The target is the CATRA-Associated Small Protein domain-containing protein from Actinomadura, and the stretch modelled here may be only one domain of it. The binder is a minibinder of 63 residues. Every structure and every outcome described below was computed, not measured at the bench.

Target sequence: MEKPLQAEAIGILREVLEWRLPRVRWERVERRLDDVAGALAEGDPANLRNAVYALELSGPDRAARIEDVLVLAPPPPTRERVGELVHRLESSVETPPAQVASGREDDASAG
Starting binder: NPLAAAKPAGVLTPEEAIRDIEEDLLLFVAENPGASEAEKREFVRRELRLYARQFRRQAEAQQ

Predicted starting complex, target first:
Amino acid sequence: MEKPLQAEAIGILREVLEWRLPRVRWERVERRLDDVAGALAEGDPANLRNAVYALELSGPDRAARIEDVLVLAPPPPTRERVGELVHRLESSVETPPAQVASGREDDASAG
Amino acid sequence: NPLAAAKPAGVLTPEEAIRDIEEDLLLFVAENPGASEAEKREFVRRELRLYARQFRRQAEAQQ
């Protein structure tokens, strides 16, 4: 998988954590996250890119402003799913995120 | 190598887009029961533009 696609996917996934959406829209987001997970499991970069774009479309940058009432932070299952997907993306070819190890990698100090 | 138990993962279809827009319109009308036909039409047109952008992105990503 190309690093630019991975970085783009991680960036959008992390933006989901900052979204505020009505609950019914979070159900749509969760389906899009399942699509991202499936594309990652298939290893198809075009499908991964499409899934990430479809996920981005479910977010707040839409013409559909529904008064911004009753918006919620990501539900716990959604937060867990996002974290899992970011971890999978970072584990394929990139350095682990700072939340895992701030230094060179604790494995490097062990080896 | 799709292990497809369902549609290819991650590809938004036109049917899904139409369903999304209809769902959003229903929410819009429920939260704005006095919305005029012009307001509903404007809402749908904005949604259509967003989904058209997504389909263009999908075509570019699969090139």
């Amino acid at each position: 998988m190309e690093k630019p696609l991975q970085a783009e996917a991680i960036g959008i996934l992390r933006e989901v954590l900052e979204w505020r959406l009505p609950r019914v829209r979070w159900e749509r987001v969760e389906r899009r996250l399942d699509d991202v997970a499936g594309a990652l499991a298939e290893g198809d970069p075009a499908n991964l890119r499409n899934a990430v774009y479809a996920l981005e479309l479910s977010g707040p940058d839409r013409a559909a402003r529904i008064e911004d009432v009753l918006v919620l932070a990501p539900p716990p299952p959604t937060r867990e799913r996002v974290g899992e997907l970011v971890h999978r993306l970072e584990s394929s070819v990139e350095t682990p995120p700072a939340q895992v190890a701030s230094g060179r990698e604790d494995d490097a100090s062990a080896g | 190598n799709p292990l497809a138990a369902a549609k290819p993962a991650g590809v938004l279809t036109p049917e899904e887009a139409i369903r999304d827009i209809e769902e959003d319109l229903l929410l819009f009308v429920a939260e704005n029961p006095g919305a005029s036909e012009a307001e509903k039409r404007e809402f749908v047109r904005r949604e259509l533009r967003l989904y058209a952008r997504q389909f263009r992105r999908q075509a570019e990503a699969q090139q």

In its modelled pose, the starting design laid a loop and two helices against the target. In the loop, the binder's K7 formed a salt bridge with the target's D35 but also sat near the like-charged R32, while A9 rested against G38 and A39. Helix 2 faced a row of target arginines: D20 and E23 each paired with R28, and D24 reached R25, R28 and R62. Further along that helix, L27 covered V24 and I66, and E31 leaned on I66. Helix 3 supplied F43 against A64, R46 against A63, E47 in a salt bridge with R62, and then a run of contacts from L50, Y51, Q54, R57 and Q58 to the target's N50, Y53, A54 and L57. So the target offered a strongly positive patch on one side and a mostly nonpolar strip on the other.

The opening step was a single replacement near the end of helix 3, Q58→N. Q58 lay against the target's N50. The change ranked lower than the starting design, which therefore stayed the best design so far. N58 still touched N50, but the binder's A9 lost its contact with A39. Asparagine is one carbon group shorter than glutamine, so a slightly poorer reach is a possible reason, though the contacts show little of it.

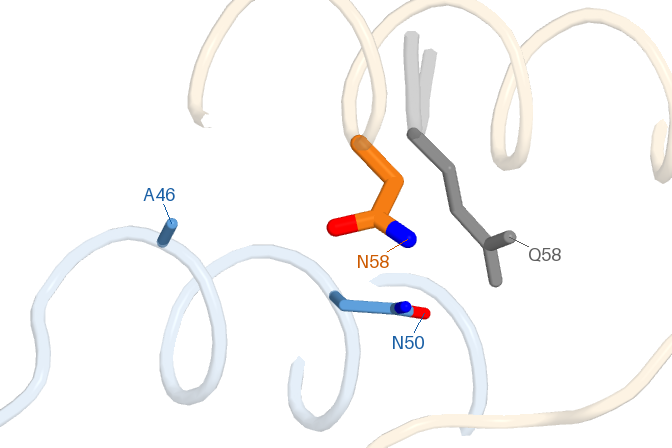
Q58→N beside the target's A46 and N50, with the old side chain in gray, the new one in orange and the target's residues in blue. Each close-up shows one of several predicted models, with close polar atoms joined by dashes; only those that persist from model to model count as bonds in the text.

The next step changed two neighbors in the binder's loop, P8→K/A9→P. P8 had no steady contact with the target, while A9 rested on G38 and A39. The pair was computed to be favorable and became the best design so far. K8 still touched nothing steadily. P9 kept the contacts with G38 and A39, and its backbone now formed a hydrogen bond with N47. K7 was also no longer close to R32, which removed a likely repulsion. Proline's stiffness may have helped hold the loop in place, but the two replacements were never separated.

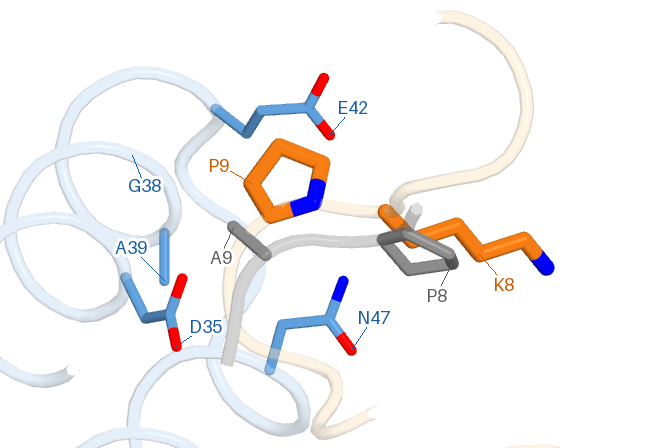
P8→K/A9→P in the binder's loop, with the target's D35, G38, A39, E42 and N47.

With K8 and P9 in place, the following step combined G10→K/L50→F/Q58→H. G10 came only lightly near D35, A39, N47, N50 and A51; L50 covered L57; and Q58 lay on N50. The predicted effect was strongly negative, and the set was dropped. The model could not settle on a way of docking this variant, so there are no new contacts to read. A long charged chain in place of glycine, or a bulky ring in place of leucine, could each have caused crowding, but the step cannot say which mattered.

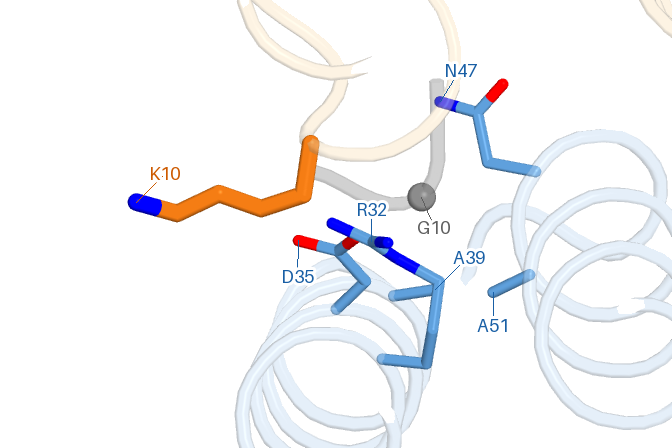
G10→K, laid onto the earlier design's pose, near the target's R32, D35, A39, N47 and A51.

Next came D20→Q/Q54→F, again made on the design with K8 and P9. D20, on helix 2, formed salt bridges with R28, R31 and R32, and its backbone was hydrogen-bonded to R28. Q54, on helix 3, used its side chain to hydrogen-bond the backbone of N50 and also touched A54. The double variant was far inferior by the score and was not kept. Its docking was too uncertain to describe. Glutamine carries no charge, so the loss of attraction to three arginines is a plausible part of the damage, although the phenylalanine may have contributed as well.

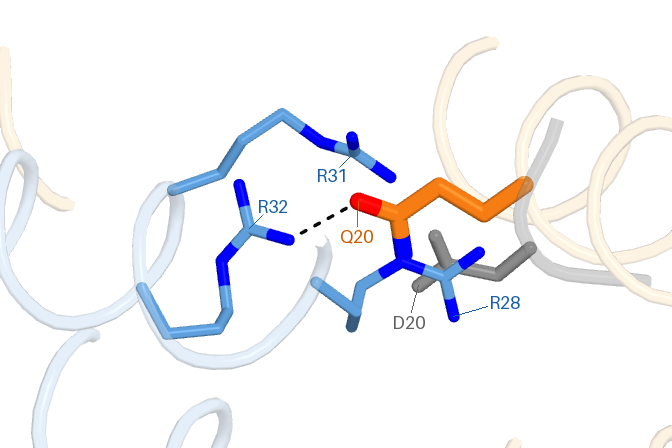
D20→Q facing the target's R28, R31 and R32.

Another triple followed: E31→R/L50→F/Q62→N. E31 touched D68 and V69, with its negative charge uncomfortably close to that of D68. L50 covered L57, and Q62 had no steady contact. Reversing the charge at 31 might look attractive beside an aspartate, yet the modelled interaction became much weaker, and the best design so far was unchanged. Once more no dependable pose emerged. The contacts therefore don't explain the drop, and the three replacements can't be told apart.

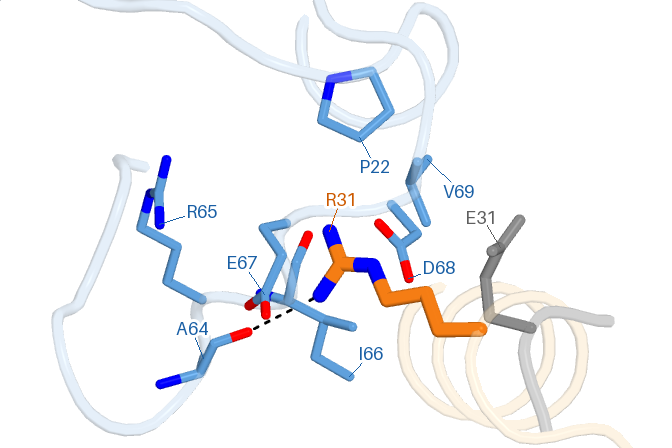
E31→R near the target's P22, A64, R65, I66, E67, D68 and V69.

Q54 was then changed alone, Q54→K. As before, the glutamine bonded to the backbone of N50 and rested on A54. This variant ranked far lower than the best design so far and was set aside. K54 lay along Y53 and L57 instead, and the binder's L12 lost its contact with R32. A likely reason is that lysine brings a positive charge into a largely nonpolar spot, where nothing in the contacts pairs with it.

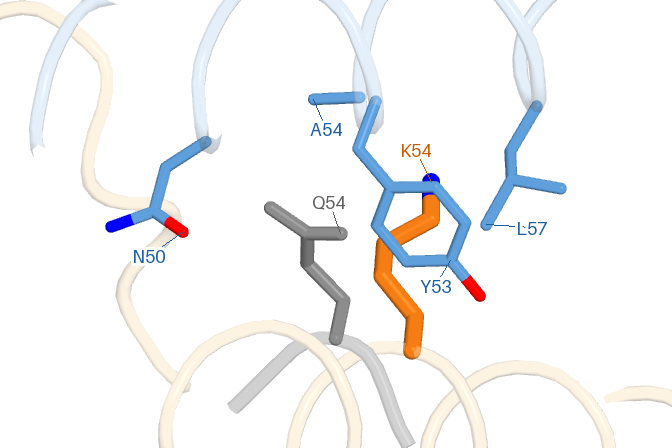
Q54→K among the target's N50, Y53, A54 and L57.

The next step joined P9→E/D20→E/E31→W. P9 rested on G38 and A39 with its backbone bonded to N47; D20 held R28, R31 and R32; E31 touched D68 and V69. Together, these replacements were computed to be strongly unfavorable, so none was carried forward. E9 kept only G38 and sat close to the target's E42, where two negative charges would be expected to repel. E20 kept its salt bridge with R32 and its backbone bond to R28, but lost the salt bridges with R28 and R31. W31 touched V69 alone. The shares of the three can't be divided.

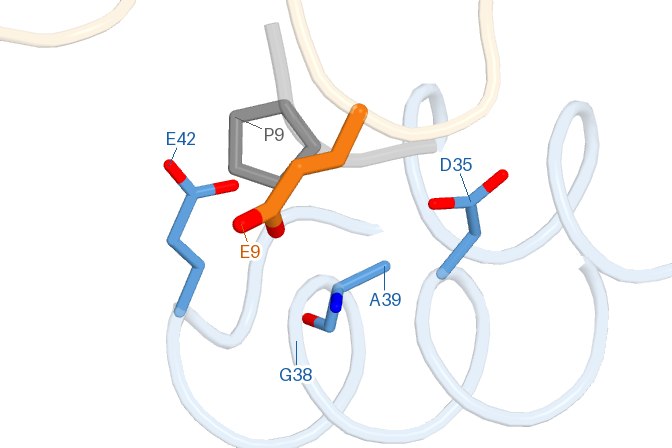
P9→E near the target's D35, G38, A39 and E42.

A milder pair came next, V11→I/L50→V, which exchanged nonpolar side chains for others of similar kind. V11, in the loop, came only lightly near N47, and L50 covered L57. The score hardly moved, and the best design so far stayed as it was. I11 made fuller contact with N47 and N50, while V50 still covered L57. All these side chains are nonpolar and close in size, which probably explains the small effect, though a gain from one could have hidden a loss from the other.

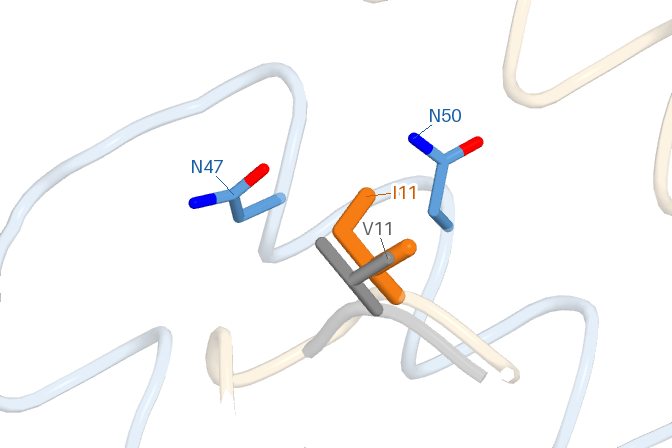
V11→I near the target's N47 and N50.

The step after that was R19→Y/Q54→V. R19, on helix 2, sat near the like-charged R31, and Q54 made its usual bond to the backbone of N50 and its contact with A54. The predicted effect was strongly negative, and both replacements were discarded. Y19 now lay against R31, and V54 reached Y53 but neither N50 nor A54. Valine is shorter than glutamine, so it may have filled this spot poorly. Relieving the charge crowding at 19 did not rescue the pair.

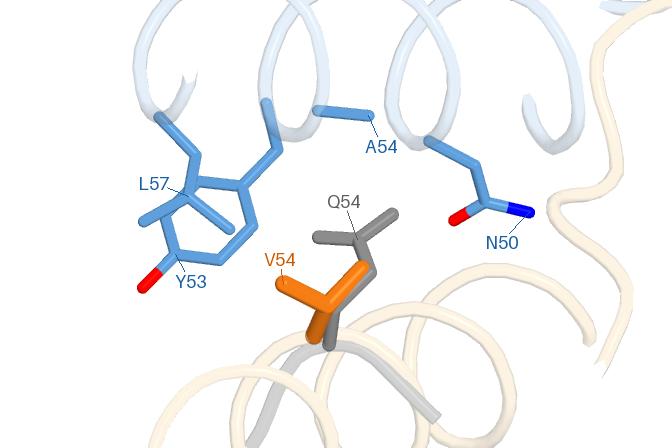
Q54→V with the target's N50, Y53, A54 and L57.

Next, three positions changed at once: P9→Y/E31→H/Q58→S. P9 held G38, A39 and the N47 bond; E31 touched D68 and V69; Q58 lay on N50. The variant was far inferior by the score to the best design so far, which was retained. Y9 only grazed E42 and N47, H31 kept V69, and S58 formed a hydrogen bond with N50. Tyrosine's size may not have suited the space proline had filled, but that remains a guess within a group of three.

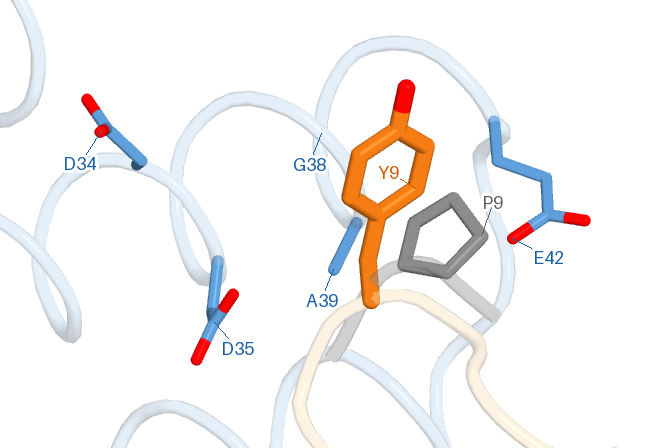
P9→Y near the target's D34, D35, G38, A39 and E42.

The following step was conservative on paper, R19→K/D20→E, since each replacement kept its charge. R19 sat near R31, while D20 bridged to R28, R31 and R32. Even so, the pair ranked far lower and was rejected. K19 had no steady contact. E20 still paired with R28 and R32 but not with R31, and the backbone bond from P9 to N47 disappeared. Glutamate is longer than aspartate, so its charge probably sat less well among the arginines; the part played by K19 is unknown.

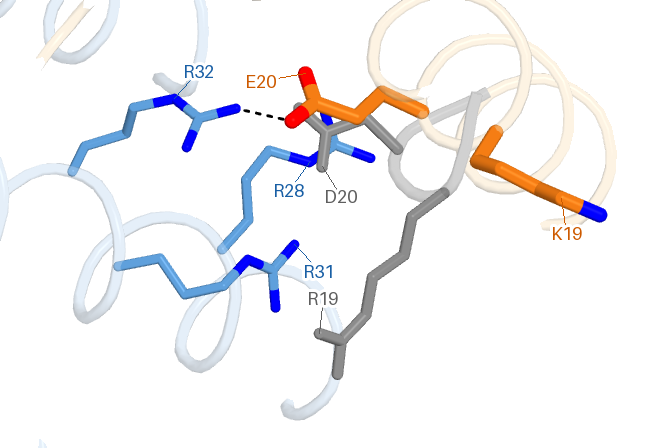
R19→K/D20→E beside the target's R28, R31 and R32.

Y51, on helix 3, was replaced on its own in the next step, Y51→E. The tyrosine had covered L57. The modelled interaction got weaker, and the tyrosine stayed. E51 had no steady contact with the target, and Q54 lost its touch on A54. A charged side chain is a poor substitute for an aromatic one next to a leucine, which is the simplest explanation.

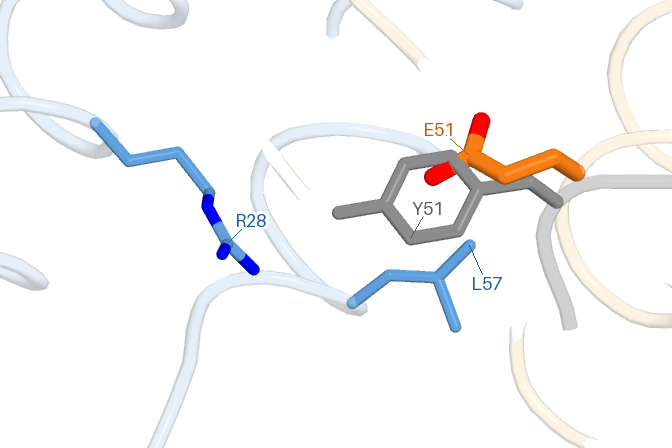
Y51→E near the target's R28 and L57.

R19 then changed alone, R19→H. The arginine was known mainly for its closeness to the like-charged R31, so a smaller, less strongly charged side chain might seem harmless. It was computed to be unfavorable all the same, and R19 was kept. H19 only skimmed R31, while elsewhere E23 lost its salt bridge with R31 and L27 its contact with V24. Why a change at 19 should disturb those neighbors isn't clear from the contacts.

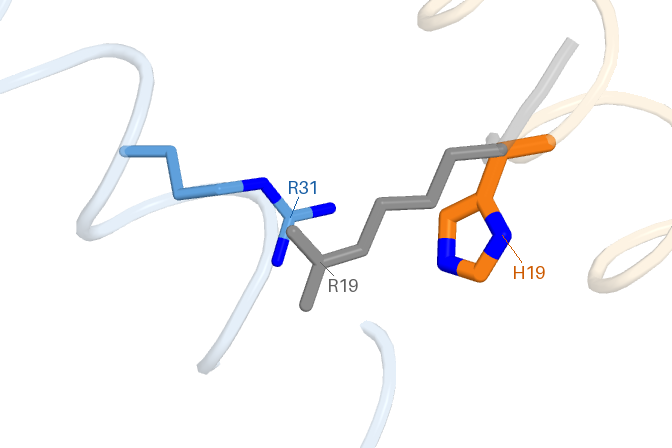
R19→H beside the target's R31.

Position 54 came up again as a single replacement, Q54→L, still on the design carrying K8 and P9. The glutamine's side chain bonded to the backbone of N50 and rested on A54. This variant ranked higher and became the best design so far, with L54 added to K8 and P9. L54 gave up the hydrogen bond but lay against both Y53 and A54. A nonpolar side chain about as long as glutamine likely suits this nonpolar patch better than a polar one.

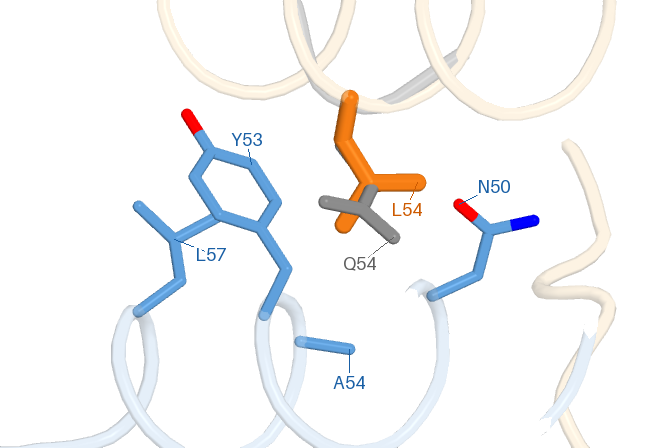
Q54→L with the target's N50, Y53, A54 and L57.

Working from that design, the next step tried V11→A/D20→M/E31→K. V11 came only lightly near N47, D20 bridged to R28, R31 and R32, and E31 touched V69. The predicted effect was strongly negative, and nothing was carried forward. The model gave no reliable pose. Methionine can't form salt bridges, so losing the attraction to the arginines is a reasonable suspicion, but the other two replacements remain possible causes.

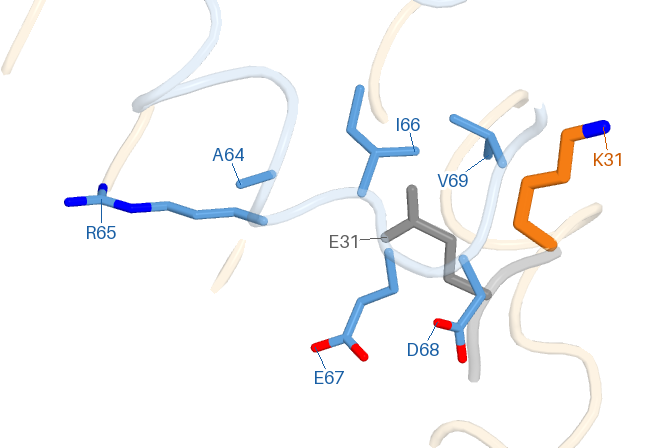
E31→K near the target's A64, R65, I66, E67, D68 and V69.

Next came a lone replacement on helix 2, E23→D. E23 touched V24 and formed salt bridges with R28 and R31. The shorter acid was inferior by the score, and the glutamate remained. D23 still touched V24 but lost both salt bridges, and L27 let go of R25. The charge was the same, so the shorter reach of aspartate is the likely cause.

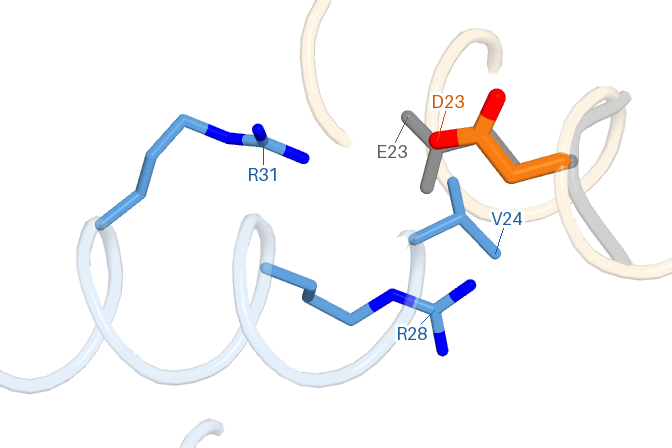
E23→D with the target's V24, R28 and R31.

The same residue changed again in E23→Q/L27→M. E23 made the contacts just described, and L27 covered P22, V24 and R25. Against the best design so far, the pair was computed to be far less favorable, and it was dropped. Q23 kept V24 and hydrogen-bonded to R28, and M27 kept P22 and V24 but not R25. Glutamine is as long as glutamate but uncharged, so the weaker hold on the arginines may explain part of the fall; the share due to M27 is unknown.

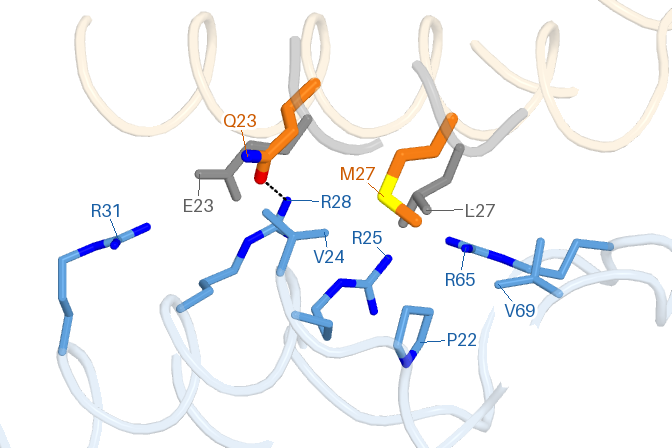
E23→Q/L27→M among the target's P22, V24, R25, R28, R31, R65 and V69.

The following step paired the loop with the far end of helix 3, K7→Q/A61→F. K7 formed the salt bridge with D35, and A61 touched A46. The modelled interaction got much weaker, and both original residues stayed. Q7 had no steady contact, whereas F61 reached A46, R49 and N50. The extra contacts around F61 did not make up the difference. Losing the charge pair with D35 is a plausible reason, though the phenylalanine was not tested without it.

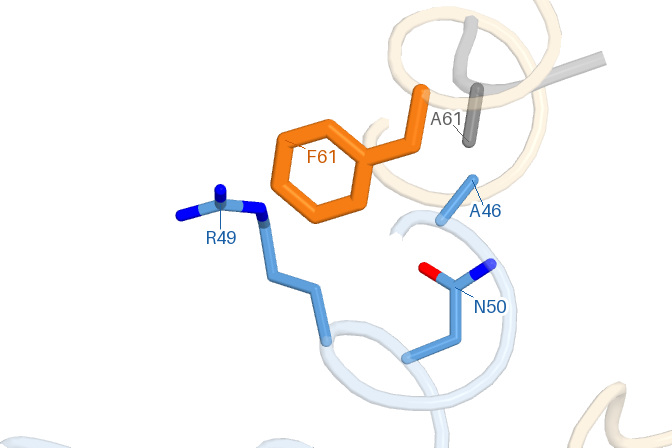
A61→F near the target's A46, R49 and N50.

The next step, again on the design with K8, P9 and L54, was A6→D/L26→E/E47→D. None of the three old residues had a steady contact with the target in that design. The set ranked higher and became the best design so far. D6 and E26 still touched nothing, and D47 came only lightly near A64. Elsewhere, L27 now reached I66 and F43 reached A64. The three replacements can't be separated, and their own contacts don't explain the gain.

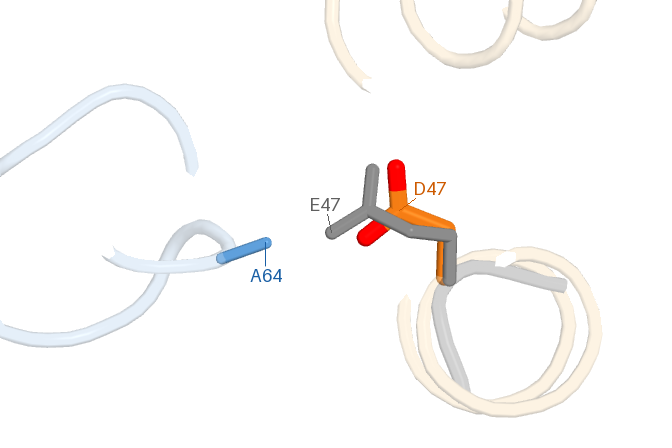
E47→D near the target's A64.

That design, which carries D6, K8, P9, E26, D47 and L54, was the overall best, and it is predicted to be far better than the starting one.

Best binder: NPLAADKKPGVLTPEEAIRDIEEDLELFVAENPGASEAEKREFVRRDLRLYARLFRRQAEAQQ

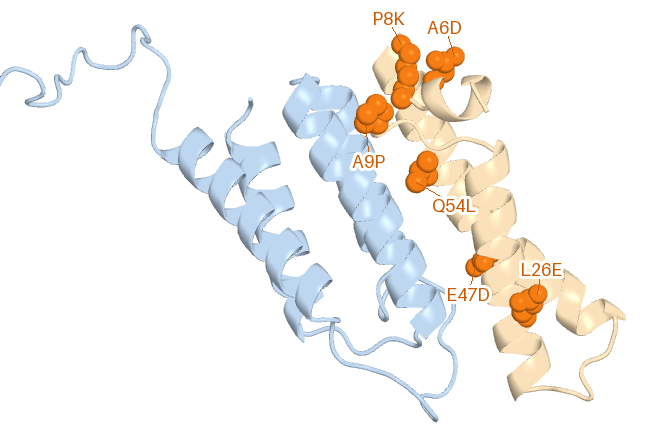
The whole complex of the best design, with the target in pale blue, the binder in pale orange and the side chains that differ from the start shown as orange spheres.

Taken together, the predictions favor a binder that answers two different surfaces. Against the target's arginines R25, R28, R31 and R32, they favor acids of particular lengths on helix 2. Glutamate at 23 is the better supported, because shortening it to aspartate alone lowered the rank. Aspartate at 20 did best too, but its glutamate, glutamine and methionine variants were all tried in company. D24 pairs with R25 and R28 and was never varied. R19 is also worth keeping: histidine alone ranked lower, despite the nearby R31.

Along Y53, A54 and L57, the predictions favor nonpolar side chains from helix 3. Leucine at 54 improved on glutamine by itself, while lysine there was sharply unfavorable; valine and phenylalanine appeared only in failing pairs. Y51 should stay aromatic rather than become acidic. At 50, leucine is a sound choice: valine passed without effect alongside I11, and phenylalanine appeared only in failing groups. Q58 against N50 is best left alone, since even asparagine ranked lower.

In the loop, a lysine at 7 suits D35, and proline at 9 suits the surface around G38, though its benefit arrived together with K8. An acid at 9 would sit near E42 and is best avoided. At 31, every replacement of the glutamate came in a failing group, so keeping it is the cautious choice, not a proven need.